# Designing a nanobody against a lipocalin-like protein

The target was a lipocalin-like domain-containing protein from Polyangiaceae.

Target sequence: MRTRVSTALALAIALPAVAGCSKSPRDRLQGRWLGESIVNAPSDQVTRATGWVTGTALDFSGSKVTVTIPAESPRNGTFKVTKAEGDRLTVAFLRPEGSRDEAEFQMGPDDKKLHWNIGGGQEIVLAKIQN

Starting nanobody, numbered sequentially along the chain: EVQLVESGGGLVQPGGSLRLSCAASGFTLSSYVSSWVRQAPGKGLEWIGRIDNDGSTSYNPSLKSLVTISRDNSKNTLYLQMNSLRAEDTATYYCATRDEYGLASVIFYWGQGTTVTVSS

Predicted starting complex, target first:
């Protein structure tokens, strides 16, 4: 009597991997992200914008965030993911004095890149830095 | 179309003063946060200061005593007054703009720049 080759072995492997990859959006953001490039900058601005972007960093630690911009003091606050649609995240930022702003991000493959939607139809692409 | 056009650069003697202008078209400057940034030859970008929507200013501490930023809303023009100029102030000066001040606000548009050379 021949037994079917297809056992439930493949299904069991898939379930643990899915459960282990189901990080919260907050956990996916954790760590330090360094600006590496800008998308859709006007062509006559690309060099300046790239120079600015490569000094830009985001550092998410727990519920805290630090935003580093070239030649400015770091900006500190807290953050909360207010909307998550797969890899597209809406993040609220709160400053210590109570003011609030929001940004949209797109998480890249394997959570190694972060696409930050900024004004003017442009995006900053940041790379996650090994801690 | 959106433009920021800097002017007023040129050759100036050490100790001199200069006022740079940044004329905006295609948008209203007072609806945005505007900044002055400079780049000396062979150096990185250096932030000079900003003027917020409400007219409040903030400056790089190392430059604060030498510079003043102002805005004329009727002319949609940003100004940088520089005094007591030194050779190290030789740079290309840019105006730039971003959305209202916030944690996630970054510069998204830059002017073409105007060059200041401080030399005797």
């Amino acid at each position: 009597m021949r037994t079917r080759v297809s056992t439930a072995l493949a299904l069991a492997i898939a379930l643990p991997a899915v459960a282990g990859c189901s990080k919260s959006p907050r956990d996916r953001l954790q760590g330090r992200w360094l600006g590496e490039s800008i998308v859709n900058a006007p062509s006559d601005q690309v060099t300046r914008a790239t120079g600015w972007v490569t000094g830009t960093a985001l550092d998410f630690s727990g519920s805290k965030v630090t935003v580093t911009i070239p030649a400015e003091s770091p900006r500190n606050g807290t953050f909360k993911v207010t909307k998550a649609e797969g890899d597209r995240l809406t993040v609220a930022f709160l400053r210590p004095e109570g003011s609030r702003d929001e940004a949209e991000f797109q998480m890249g493959p394997d959570d190694k890149k972060l696409h930050w939607n900024i004004g003017g139809g442009q995006e900053i692409v940041l790379a996650k830095i090994q801690n | 179309e959106v433009q920021l056009v800097e002017s007023g650069g040129g050759l100036v003697q050490p100790g001199g003063s200069l006022r740079l202008s940044c004329a905006a078209s295609g948008f209203t400057l007072s609806s945005y946060v505007s900044s002055w940034v400079r780049q000396a030859p062979g150096k990185g970008l250096e932030w000079i200061g900003r003027i917020d929507n409400d007219g409040s200013t903030s400056y790089n501490p190392s430059l604060k005593s030498l510079v003043t930023i102002s805005r004329d809303n009727s002319k949609n023009t940003l100004y940088l007054q520089m005094n007591s100029l030194r050779a190290e102030d030789t740079a290309t000066y840019y105006c730039a703009t971003r959305d209202e001040y916030g944690l996630a606000s970054v510069i998204f548009y830059w002017g073409q720049g105007t060059t200041v050379t401080v030399s005797s």

Every structure and binding outcome here came from computed predictions, and none was measured.

1. The first trial combined Y101K+I107F+F108R in the binder's CDR3 loop. Y101 had rested against target R95 and I107 against target W52, while F108 covered target I118, G119 and G120 and made a backbone hydrogen bond to Q122. Predicted binding improved, and all three mutations were kept. F107 reached target I69 and P70 as well as W52, whereas K101 had no lasting partner and R108 retained only target G119. The larger ring at 107 may have suited that nonpolar patch, though its contribution was not isolated.

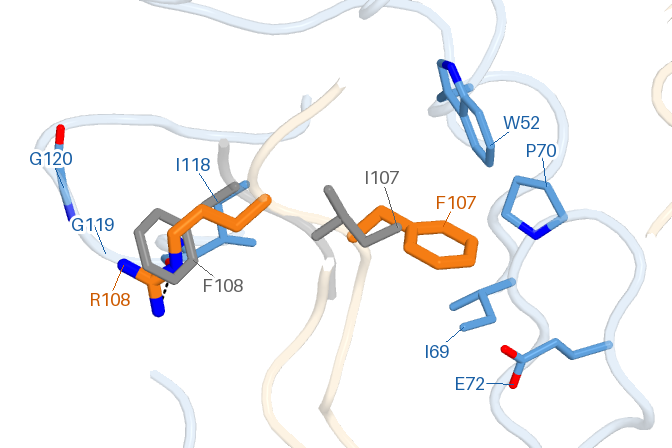
I107F and F108R, with old side chains in gray, new ones in orange, and target residues including W52, I69, P70 and G119 in blue. These views use one predicted model apiece and draw its polar contacts as dashes; the text goes by what most predictions agree on, which may be fewer bonds.

2. A104P changed a CDR3 alanine that sat against target F93 and W116 and made a backbone hydrogen bond to target D101. The design ranked lower than the best design so far and was dropped. The binder shifted, leaving P104 against target R75 and breaking the salt bridge between binder R98 and target E72. Proline lacks a backbone NH and restricts the loop's shape, which may have been awkward in this pose.

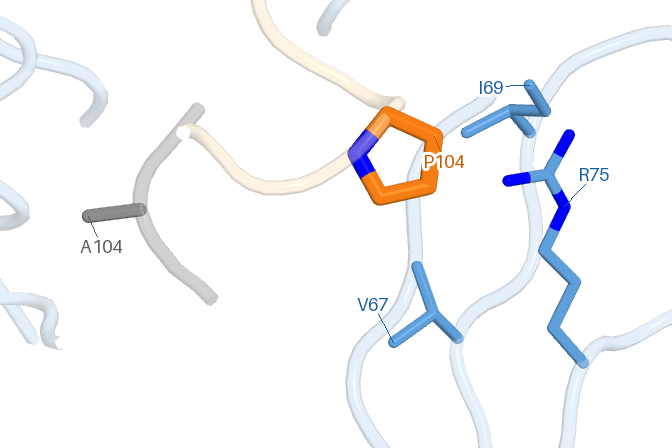
A104P near target V67, I69 and R75, with the old binder laid onto the new pose.

3. Next came S105E, at a CDR3 serine with a backbone hydrogen bond to target R75. The predicted effect was positive, and the mutation was carried forward. In a shifted pose, E105 formed a salt bridge with target R75, lay against W52, I69 and R75, and made a backbone hydrogen bond to W52. Binder R98 lost its salt bridge to target E72. Glutamate probably offered both a complementary charge and enough length to fit along the neighboring side chains.

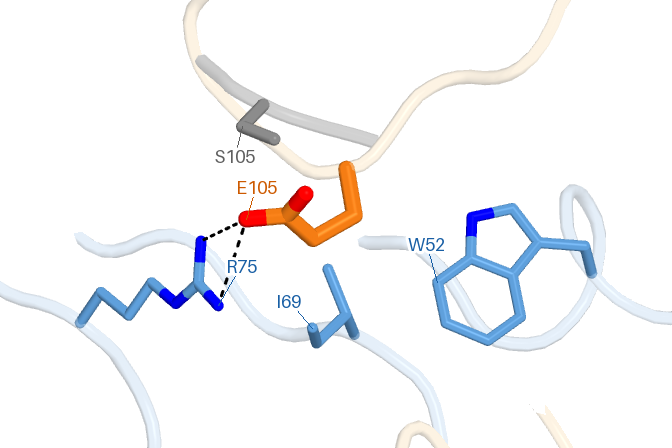
S105E with target W52, I69 and R75.

4. F107P replaced the CDR3 ring that leaned on target W52. Predicted binding was far weaker, so F107 stayed. Proline still met W52, but binder E105 no longer nestled against it, and binder V106 and R108 both lost target I118. A small, rigid residue here may have disturbed the fit of the surrounding loop.

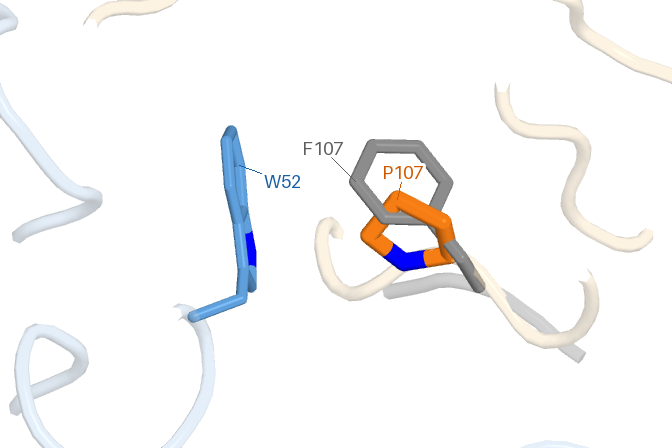
F107P beside target W52.

5. In CDR2, D52Y altered a binder aspartate with no consistent target contact. The variant was expected to be a weaker binder and was set aside. The tyrosine only grazed target R95, and binder R108 lost contact with target I118. These small changes did not clearly explain the decline.

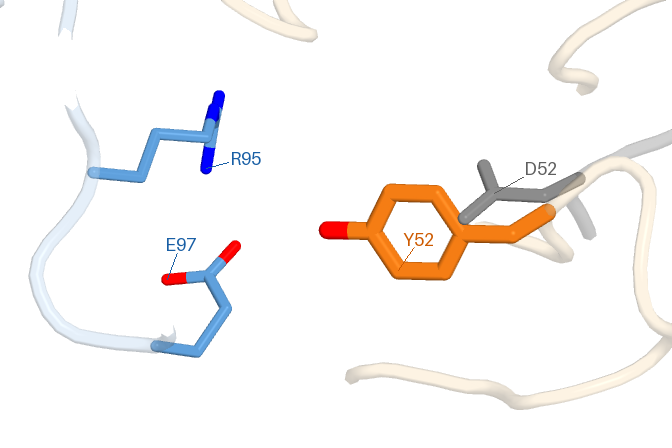
Binder mutation D52Y with target R95 and E97.

6. Y59H, also in CDR2, replaced a tyrosine that just brushed target E72. Predicted binding was essentially unchanged, and the mutation was not adopted. Histidine found no regular partner, suggesting that the original glancing contact had contributed little.

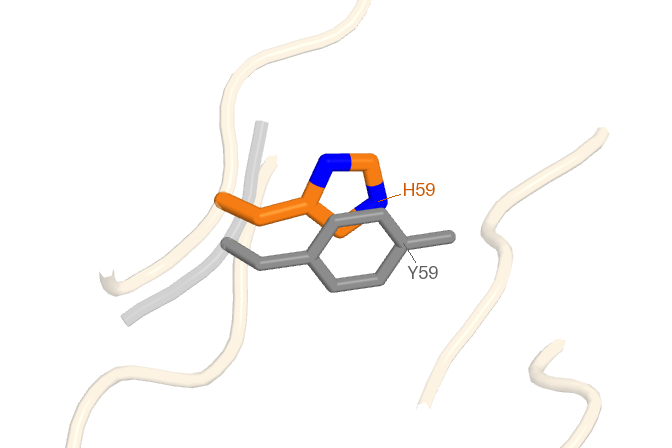
Y59H, with no target residue close enough to be drawn.

7. F107R+R108F swapped two CDR3 neighbors. F107 had touched target W52, while R108 lay along target I118, G119 and Q122, with a backbone hydrogen bond to the last. The swap ranked lower and was discarded. The pose moved and the positions traded partners: F108 met target W52, and R107 hydrogen-bonded to the backbone of target I118 and G119. Each patch thus found the same kind of side chain as before, perhaps at the cost of a poorer overall fit.

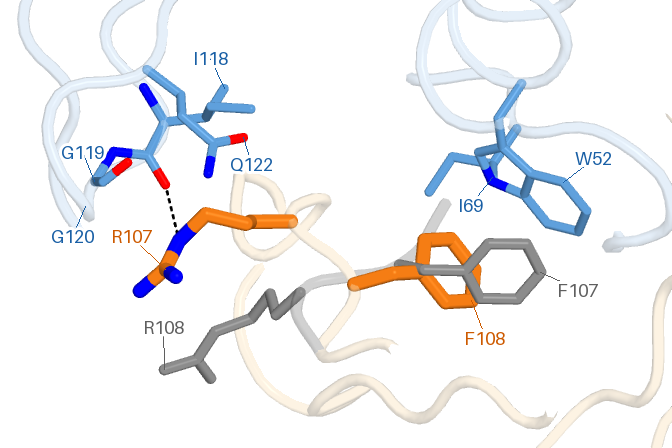
F107R+R108F near target W52, I118, G119 and Q122, with the old binder laid onto the new pose.

8. G102H added a side chain to a CDR3 glycine in faint contact with target R95 and D101. The predicted effect was negative, and glycine was retained. H102 gained a backbone hydrogen bond to target R95 and touched I118, but binder R98 now sat close to the likewise positive R95. That repulsion, or the loss of glycine's flexibility, may have outweighed the gains.

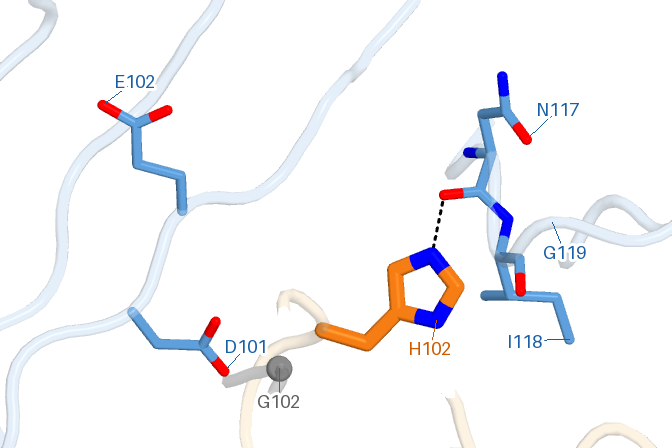
G102H with target D101, E102, N117, I118 and G119.

9. L103N+Y109S changed two CDR3 residues: a leucine tucked against target V67 and F93, and a tyrosine that skimmed target Q45. The pair ranked about level with the best design so far and was not kept. N103 only brushed target D101, S109 remained at the edge of Q45, and binder E105 stopped resting against target R75. The leucine's nonpolar contacts may have been dispensable, or the change at 109 may have offset their loss.

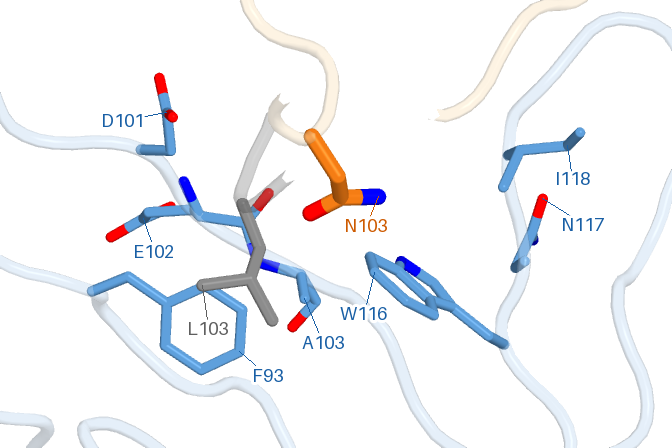
L103N among target residues including F93, D101, W116 and I118.

10. E105T replaced the CDR3 glutamate that formed a salt bridge with target R75 and also contacted W52 and I69. Predicted binding was sharply reduced, so E105 remained. Threonine hydrogen-bonded to R75, but the pose shifted and binder W47 lost target W52 and I69. Although binder R98 regained its salt bridge to target E72, this apparently could not make up for glutamate's charge and reach.

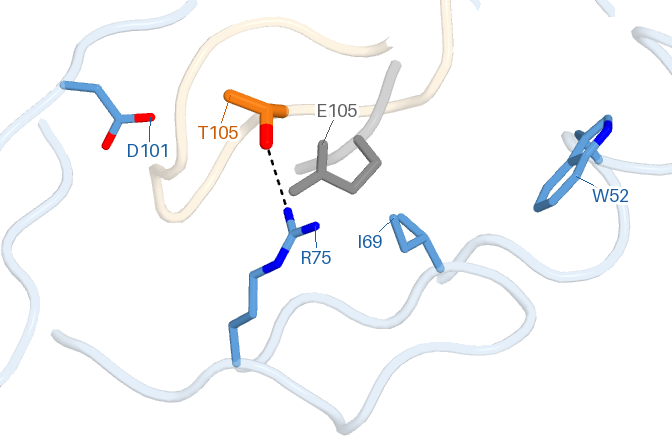
E105T with target W52, I69, R75 and D101.

11. G102D+L103V+F107I altered three CDR3 positions. G102 had lightly touched target R95 and D101, L103 had sat against V67 and F93, and F107 against W52. This design ranked far lower and was abandoned. V103 kept target F93, traded V67 for D101 and made a backbone hydrogen bond to R95. I107 still met target W52, but binder E105 no longer lay against it. Placing the acidic D102 near target D101 may have hurt, as may losing the ring at 107, but the effects could not be separated.

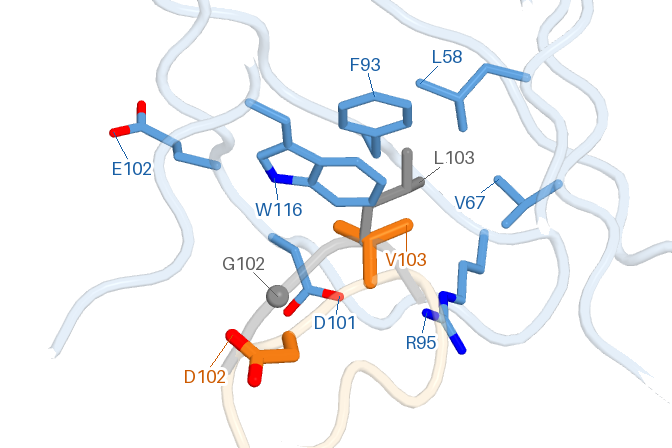
G102D and L103V among target residues including V67, F93, R95 and D101.

12. R98A trimmed a CDR3 arginine that by now had no stable target contact. Predicted binding was stronger, and the mutation joined the best design so far. Alanine had no partner either, while binder L103 gained contact with target R75 and binder R108 lost target I118. Removing a positive charge plausibly helped, since R98 had approached target R75 or R95 in several earlier models.

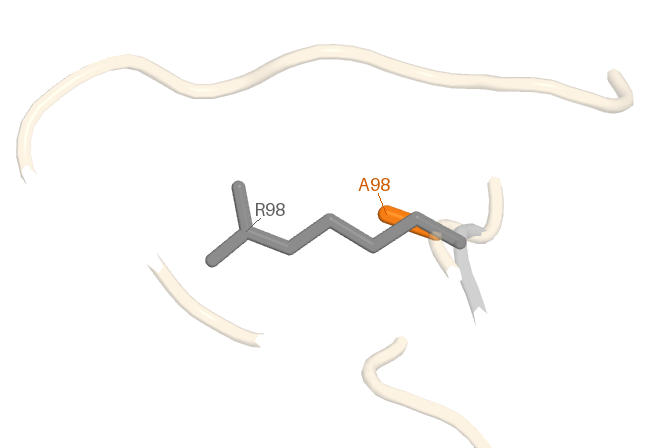
R98A, with no target residue near enough to be shown.

13. A98L+A104P+E105A was another CDR3 triple. A98 had no steady partner, A104 touched target W116, and E105 engaged target W52, I69 and R75. The predicted effect was strongly negative, and none of the three was kept. The binder could not be placed reliably, so no new contacts could be read. Loss of the glutamate's salt bridge was a likely contributor, given the result for E105T.

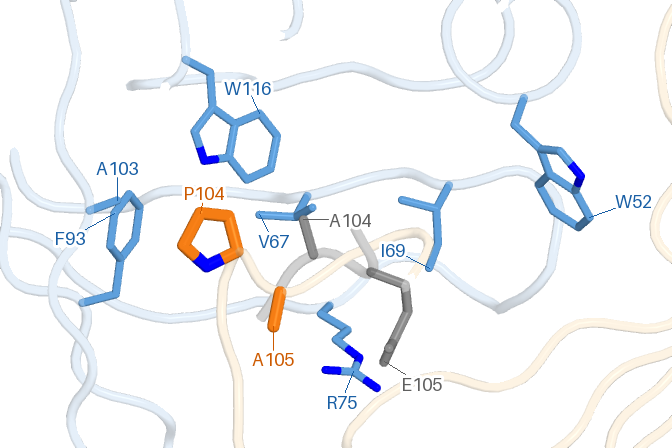
A104P and E105A with target residues including W52, I69, R75 and W116.

14. D52Y+A104P+Y109T spanned CDR2 and CDR3. Binder D52 had no regular contact, A104 lay against target W116, and Y109 against target P42. Predicted binding stayed about the same, and the best design so far stood. All three new residues made only glancing contacts, while binder L103 moved from target V67 and R75 to D101 and W116. D52Y and A104P had each ranked lower alone, so Y109T or the changed surroundings may have compensated.

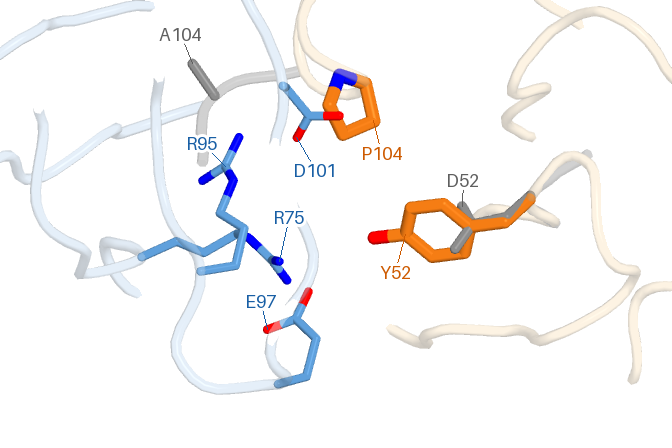
D52Y and A104P near target R75, R95, E97 and D101, with the old binder laid onto the new pose.

15. In CDR3, D99T+R108G replaced an aspartate that grazed target I118 and an arginine that lay over target G119 and G120, with a backbone hydrogen bond to Q122. Predicted binding was weaker, and the pair was rejected. G108 preserved the hydrogen bond but lost the other contacts, and T99 only skimmed the same target loop. Binder A104 also lost target W116. A substantial side chain at 108 may have helped seat CDR3, though D99T could have shared responsibility.

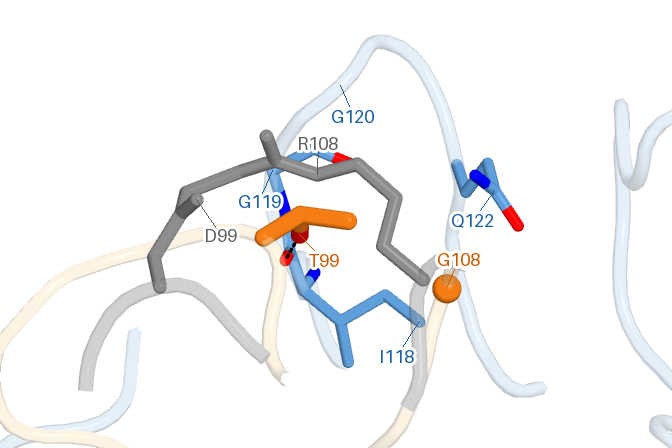
D99T+R108G with target I118, G119, G120 and Q122.

16. E100S+Y109T changed a CDR3 glutamate at the fringe of target E102 and the tyrosine resting on target P42. The design ranked higher, and both mutations were carried forward. S100 lightly touched target D101, T109 brushed target Q45, and binder R108 regained target I118. Removing a negative charge near two acidic target residues may have eased repulsion, but neither mutation was tested alone.

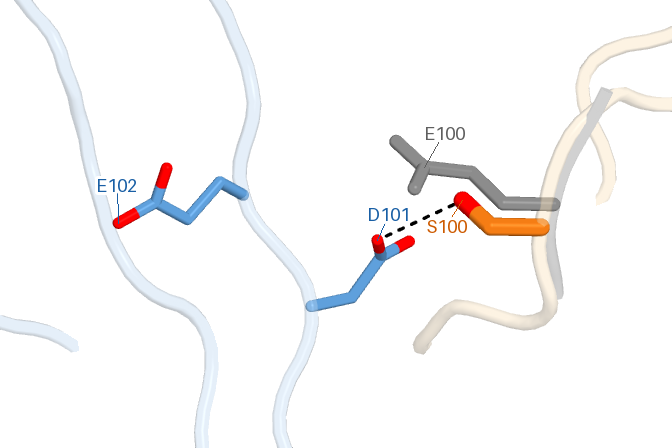
E100S with target D101 and E102.

17. G102Q+A104I+E105W enlarged three CDR3 residues. G102 had made backbone hydrogen bonds to target R95 and D101, A104 had touched target W116, and E105 had engaged target W52 and formed the salt bridge with R75. The variant was expected to be a much weaker binder and was dropped. I104 reached target L58 and V67 as well as W116, but Q102 lost the bond to D101. W105 kept a backbone hydrogen bond to W52 and lay against R75 without pairing with its charge, which probably accounted for part of the decline.

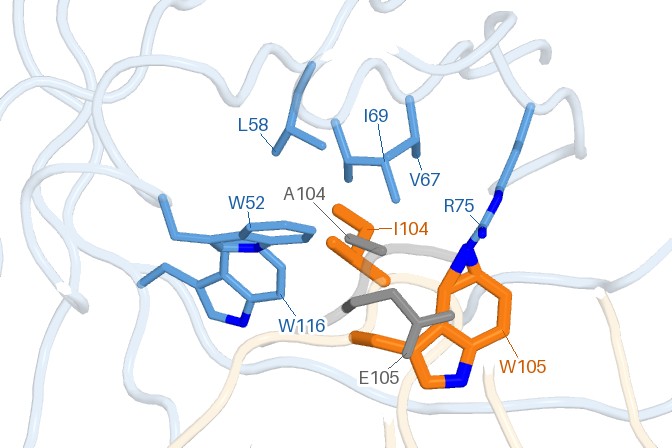
A104I and E105W with target W52, L58, V67, I69, R75 and W116.

The best design overall came from trial 16 and carried R98A+E100S+Y101K+S105E+I107F+F108R+Y109T. It ranked far higher than the starting nanobody, and its interface was predicted with confidence.

Final sequence: EVQLVESGGGLVQPGGSLRLSCAASGFTLSSYVSSWVRQAPGKGLEWIGRIDNDGSTSYNPSLKSLVTISRDNSKNTLYLQMNSLRAEDTATYYCATADSKGLAEVFRTWGQGTTVTVSS

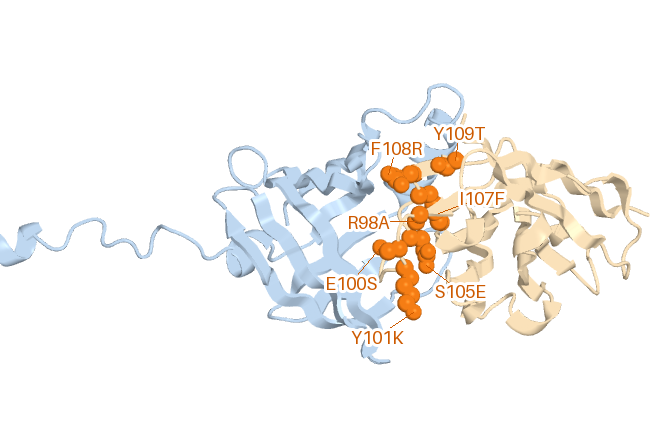
The final complex, with the target in pale blue, the binder in pale orange, and side chains that differ from the start as orange spheres.

For this target, the predictions favored an interface shared between CDR3 and the framework. Binder V37, L45, W47 and W110, none of them varied, gathered around target W52 together with F107. The clearest preference was for glutamate at binder position 105, paired with target R75. The favored design also had an aromatic ring at 107 and a long side chain at 108, lying along target I118 to G120. Nonpolar L103, A104 and V106 covered the patch around target V67, F93, W116 and I118, although the evidence for needing leucine and alanine specifically was mixed.

The predictions also favored glycine at binder position 102, a small neutral residue at 98 and, less certainly, small polar residues at 100 and 109. They argued against proline at 107, reversing the residues at 107 and 108, and above all giving up E105: every variant that replaced it ranked far lower.